# Mutating a minibinder against a Curtobacterium protein

A tryptophan sits on a strand of the target, a regulator of ribonuclease activity B domain-containing protein from Curtobacterium. It shares the site with acidic side chains, other aromatic rings and a partly hydrophobic helix.

Target: MWPFRKRPETVPSLPTNPVLQQIVQRGGDLSQPRDWVHFVYFPDGGSARAASARIAAAGWNVAVKPSGVEWYVAADQQNVLVDDARLGEAVRFFEGITAETSGAQWDGYEASI

Starting minibinder: QNIPANARQFVANIPIPEGEGERSEERAREREREREGVRVIRRSIEIEIDGRRYRVTVYIYLQ

Co-folded model of the target and the binder:
Amino acid sequence: MWPFRKRPETVPSLPTNPVLQQIVQRGGDLSQPRDWVHFVYFPDGGSARAASARIAAAGWNVAVKPSGVEWYVAADQQNVLVDDARLGEAVRFFEGITAETSGAQWDGYEASI
Amino acid sequence: QNIPANARQFVANIPIPEGEGERSEERAREREREREGVRVIRRSIEIEIDGRRYRVTVYIYLQ
């Protein structure tokens, strides 16, 4: 008795992250690669530079810049697919950076539409 | 409006800080001042993810 067995494929048809939903709402195509950049702030240049080396080793282009009494790392990737899974992986990665660095704060990201 | 052919749209997801100060917005303004080009904000909404508030902004970078 199996006439109503649903298909075994259980792939989400829509993104769950509100930022990705905004991209789609503005006419973006999540199946196409895009550019994005994450910002992490640090209380001094030494900690920013040390973190930037780890971030670069993880596959990000990095720039280290002063900003008032703080420093930040701008970590970008170009021409990459950004879906719920990749966004979650990136957020966890940057949260790990901030968790091991006193005073560090992940301050969001920007993505091309 | 006439938008240049090389203009690009972006979405930003910026945390809204708890307590005093608007540090994330001040940081975003400083980053914008360091960029070449003009940013025009098209739309801004507030969202909540896992108890944290964010400002999601759609904007265009002109030239």

All structures and binding effects here are computed, not measured. Each mutant is made from the current lead, initially the starting design, and every mutation is in the binder.

## R8→K + V11→T + Y59→F

R8 forms a salt bridge with target D35, V11 nestles among target V19, I23, A111 and I113, and Y59 hydrogen-bonds to target E110. How does this mutant stack up against the current lead?

Prediction: Behind it. The bridge and hydrogen bond disappear, and T11 keeps its backbone bond but packs only against target V19. Threonine is probably too polar here, though any of the three mutations could be responsible.

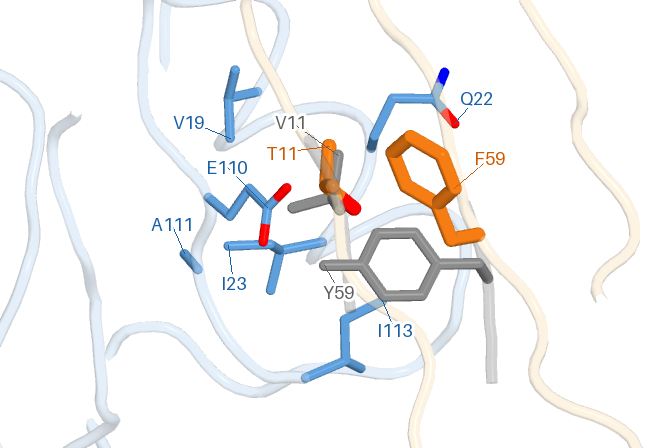
V11→T and Y59→F near target V19, I23 and E110, with old side chains gray, new ones orange and target residues blue. Each close-up shows one of several predicted models, with close polar atoms joined by dashes; the discussion ignores those that don't recur across predictions.

## F10→A + V11→F + R31→Y

F10 lies against target A111 and S112, beside V11's hydrophobic patch. R31 contacts target F39, Y41, Y72 and D107. Does the mutant gain or lose affinity?

Prediction: It loses heavily. No reliable complex emerges, so crowding by F11 and loss of R31's charge are only possible explanations.

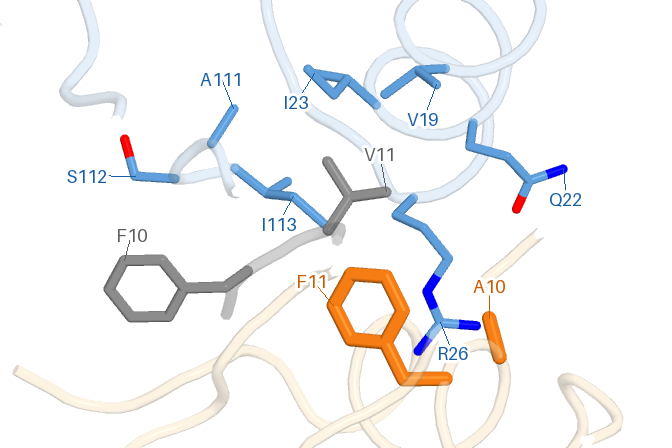
V11→F and F10→A, laid onto the earlier pose, near target V19, I23 and A111.

## Q9→L + F10→R + N13→L

Q9 hydrogen-bonds to target R26, F10 touches target A111 and S112, and N13 meets target V19 and Y109. Can this mutant out-bind the current lead?

Prediction: No, it roughly ties. L9 loses the R26 bond, R10 pairs with target E110, and L13 keeps asparagine's partners. The strand's backbone bonds survive, and gains may offset losses.

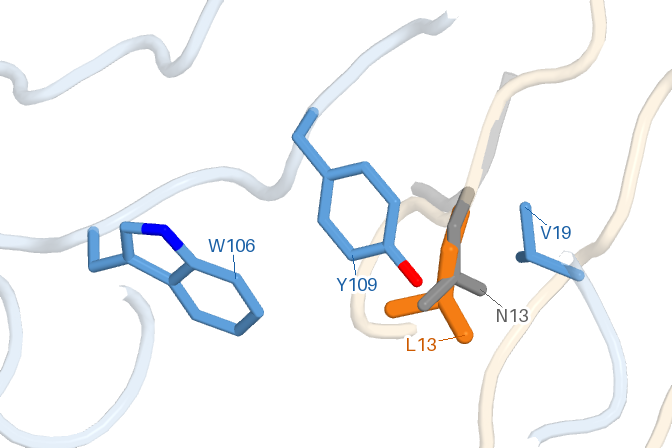
N13→L beside target V19, W106 and Y109.

## P15→K

P15, on the binder's first strand, rests against target D107. What is the binding consequence?

Prediction: Decline, and a steep one. The binder cannot be placed with confidence, leaving no contacts to explain why.

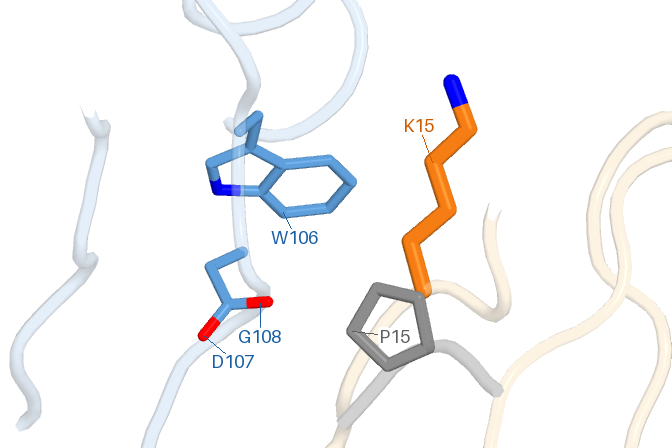
P15→K beside target W106, D107 and G108.

## Q9→V + A12→R + E34→R

Q9 bonds to target R26 and I113, A12 touches target E110, and E34 hydrogen-bonds to target Y72. How does engagement change?

Prediction: It weakens. The binder shifts, R12 bridges to target D107 and E110, and R34 meets target S67 and G68. V9 loses glutamine's hydrogen bonds, which may outweigh the new charge pairs.

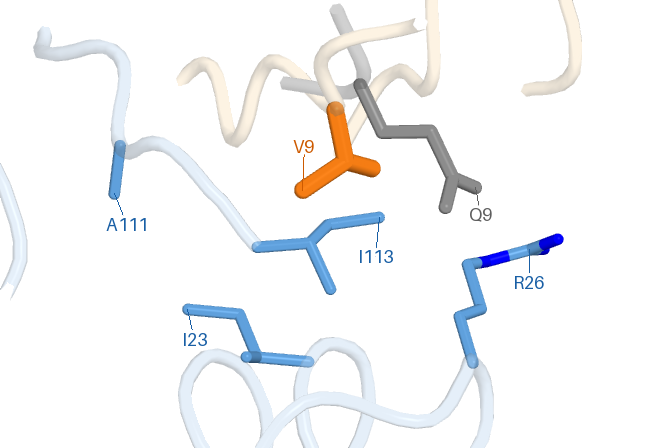
Q9→V near target R26 and I113, with the old binder laid onto the new pose.

## S24→K + R42→K + Y59→N

S24 and Y59 hydrogen-bond to target D107 and E110 respectively, while R42 sits near the like-charged target R26. Where does this mutant stand against the current lead?

Prediction: Behind it. K24 gains a salt bridge to D107, but K42 has no lasting contact, N59 only grazes E110, and binder Q9 releases R26. The lost hydrogen bonds may cost more than the bridge returns.

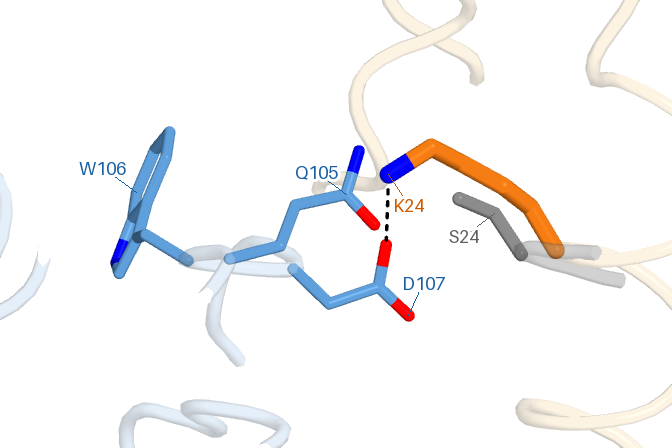
S24→K beside target Q105, W106 and D107.

## E30→D

E30, on the binder's helix, leans against target S67. Does shortening it gain or lose affinity?

Prediction: It gains affinity, and this mutant becomes the current lead. D30 hydrogen-bonds to target Y41 and S67 and touches Y72, while binder R31 trades its Y41 bond for one to the backbone of target D107. The shorter side chain apparently positions the same charge better for accepting bonds from hydroxyls.

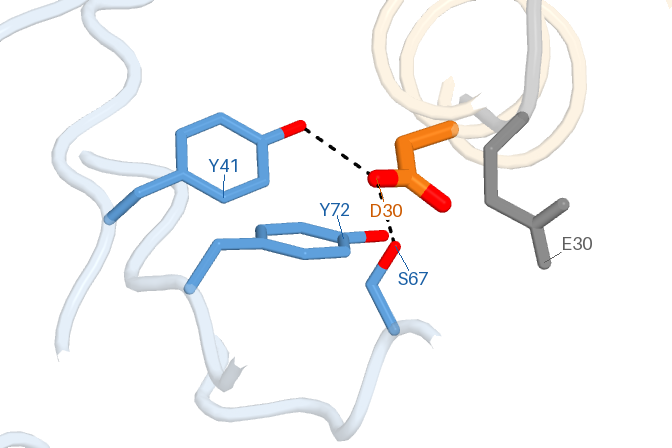
E30→D among target Y41, S67 and Y72.

## N13→L

N13 touches target V19 and pairs its backbone with target Y109. Can the leucine mutant out-bind the current lead?

Prediction: No, it falls far short. L13 adds contact with target W106, but binder D30 loses target Y41 and Y72, and binder R8 loses its bridge. The cost seems to arise away from the mutation.

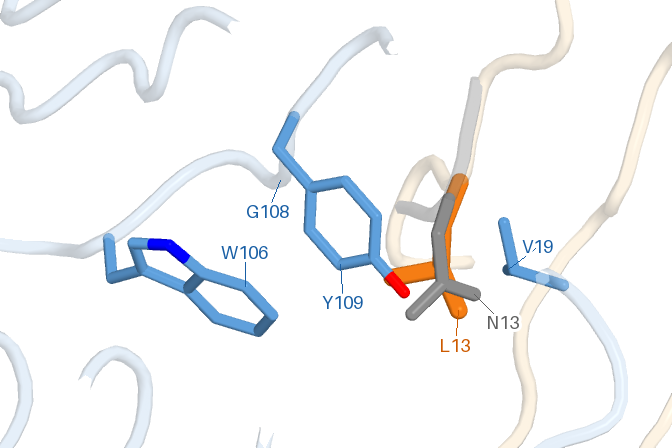
N13→L near target V19, W106, G108 and Y109.

## P15→K in the D30 background

P15 now touches target W106 as well as D107. What word describes lysine's effect on binding here?

Prediction: Decline, again severe. K15 touches W106 without bridging to D107, and binder V11 slips off target A111. Removing rigid proline may unsettle the strand in this sequence context.

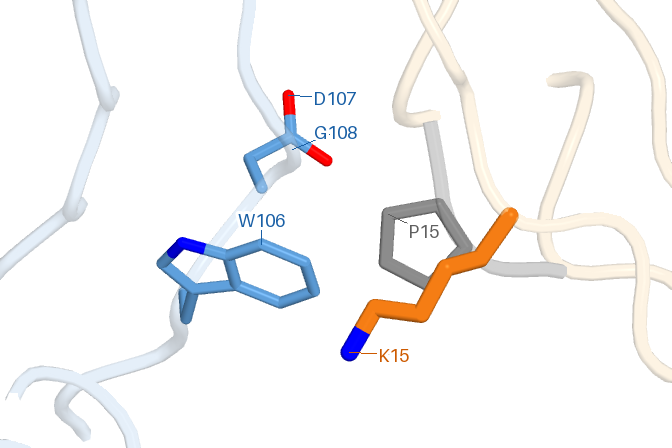
P15→K near target W106, D107 and G108.

## F10→K

F10's ring covers target A111 and S112. How does lysine change engagement?

Prediction: It weakens engagement. K10 bridges to target E110, but binder R8 loses its bridge and binder D30 parts from target Y41 and Y72. The new pair probably fails to repay those losses.

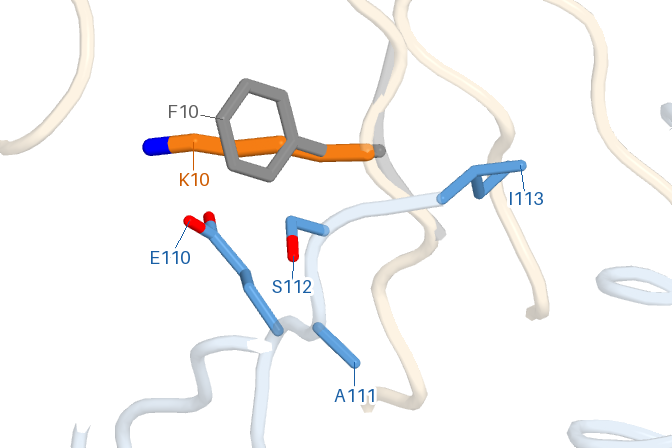
F10→K beside target E110, A111 and S112.

## N13→Y

N13 lies against target V19 and Y109. How does a tyrosine here compare with the current lead?

Prediction: Far behind it. The binder shifts, and Y13 merely brushes the target strand, losing the backbone bond to Y109. The bulky phenol seems hard to accommodate.

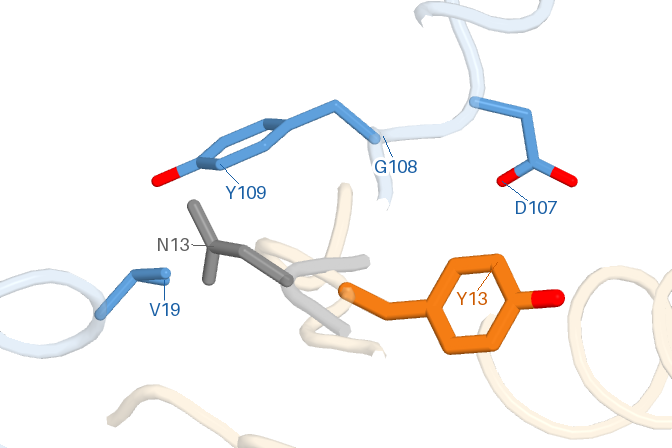
N13→Y near target V19, D107, G108 and Y109.

## F10→K + N13→L + P15→K

Along the first strand, F10 meets target A111 and S112, N13 meets target V19 and Y109, and P15 meets target W106 and D107. Does replacing all three gain or lose affinity?

Prediction: It gains greatly and becomes the current lead, although each mutation alone is harmful. K10 hardly contacts the target, L13 adds W106, and K15 hydrogen-bonds to W106's backbone while touching D107. Binder D30 keeps its bonds. Plausibly L13 and K15 settle around the tryptophan together, but K10's share cannot be separated.

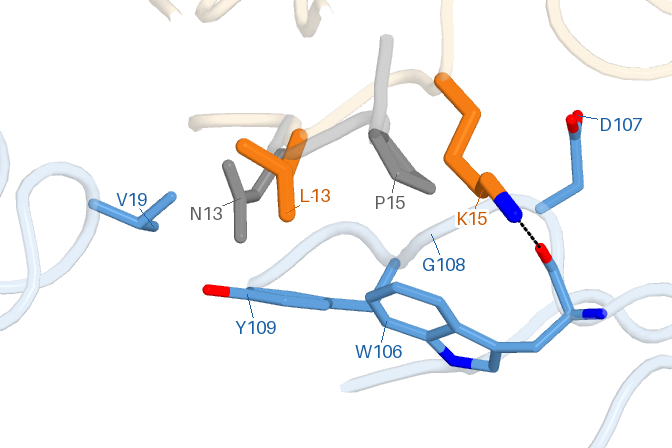
N13→L and P15→K near target V19, W106, D107 and Y109.

## L13→R + R23→M + E26→R

L13 sits among target V19, W106 and Y109, R23 bridges to target E70, and E26 skims target S67 and G68. Can this mutant out-bind the current lead?

Prediction: No, it falls far short, with no dependable docking arrangement. Burying a charge at position 13 and removing R23's bridge are both plausible causes.

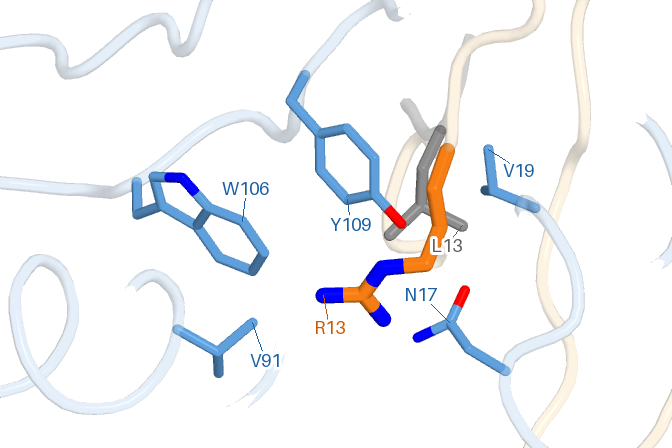
L13→R among target V19, V91, W106 and Y109.

## E46→V

E46, on the binder's second strand, has no consistent target partner. What happens to binding?

Prediction: Decline, and a large one. The complex becomes uncertain. Interface contacts do not explain this; perhaps the glutamate supports the binder's own fold.

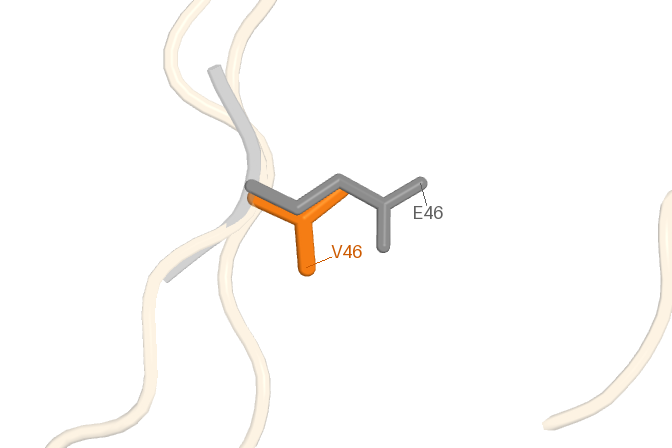
E46→V laid onto the earlier pose, with no target residue close enough to draw.

## L13→F

L13 fills the space by target V19, W106 and Y109. How does an aromatic ring change engagement?

Prediction: It weakens engagement. F13 keeps the same partners, but binder R31 loses its bond to target D107's backbone and its bridge to target E110. The larger ring may nudge the helix out of position.

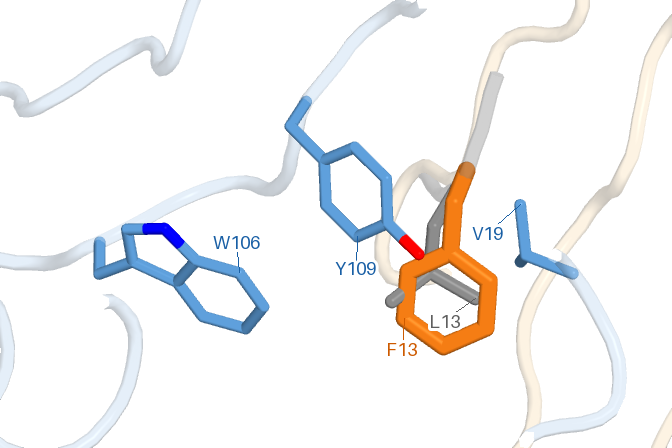
L13→F among target V19, W106 and Y109.

## R27→K + R31→E + R33→K

On the helix, R27 bridges to target E70 and D107, R31 bridges to target D107 and E110, and R33 grazes target Y72. How does this mutant stack up against the current lead?

Prediction: Far behind it. K27 and E31 still touch target Y41 and F39 respectively, but their bridges vanish, and K33 has no stable partner. E31 also faces the negative E110, suggesting that repulsion replaces attraction.

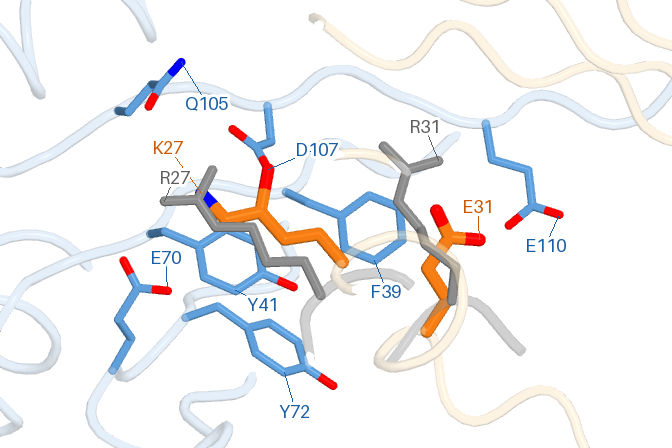
R27→K and R31→E near target F39, Y41, E70, D107 and E110.

## What this target wants

The best design carries F10→K + N13→L + P15→K + E30→D and is predicted to bind far better than the start.

Final sequence: QNIPANARQKVALIKIPEGEGERSEERARDREREREGVRVIRRSIEIEIDGRRYRVTVYIYLQ

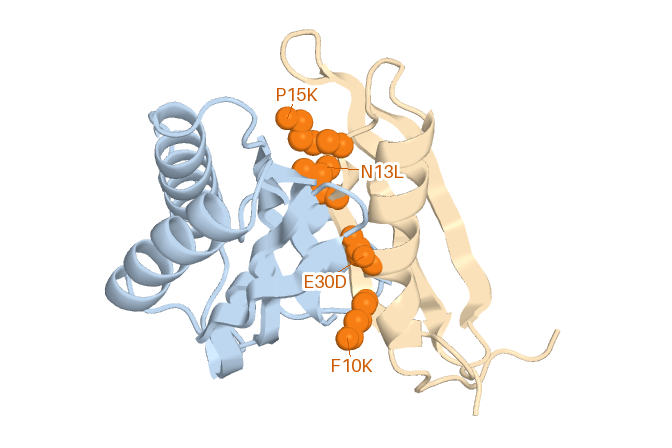
The final complex, with the target pale blue, the binder pale orange and side chains that differ from the start as orange spheres.

The predictions favor a binder strand whose positions 9, 11 and 13 pair backbones with target I113, A111 and Y109. Q9 adds a polar bond to target R26, while modest hydrophobic side chains, V11 and L13, lie against target V19 and its surroundings. L13 helps only in the combination with K10 and K15.

On the binder's helix, they favor a short acid at position 30, facing target Y41 and S67, and arginines at 23, 27, 31 and 35, facing target E70, D107 and E110, though no arginine is tested alone.

They disfavor aromatic rings at binder position 13 and valine at 46. Combined mutants also caution against polar or bulky residues at 11, arginine at 13 and an acid at 31.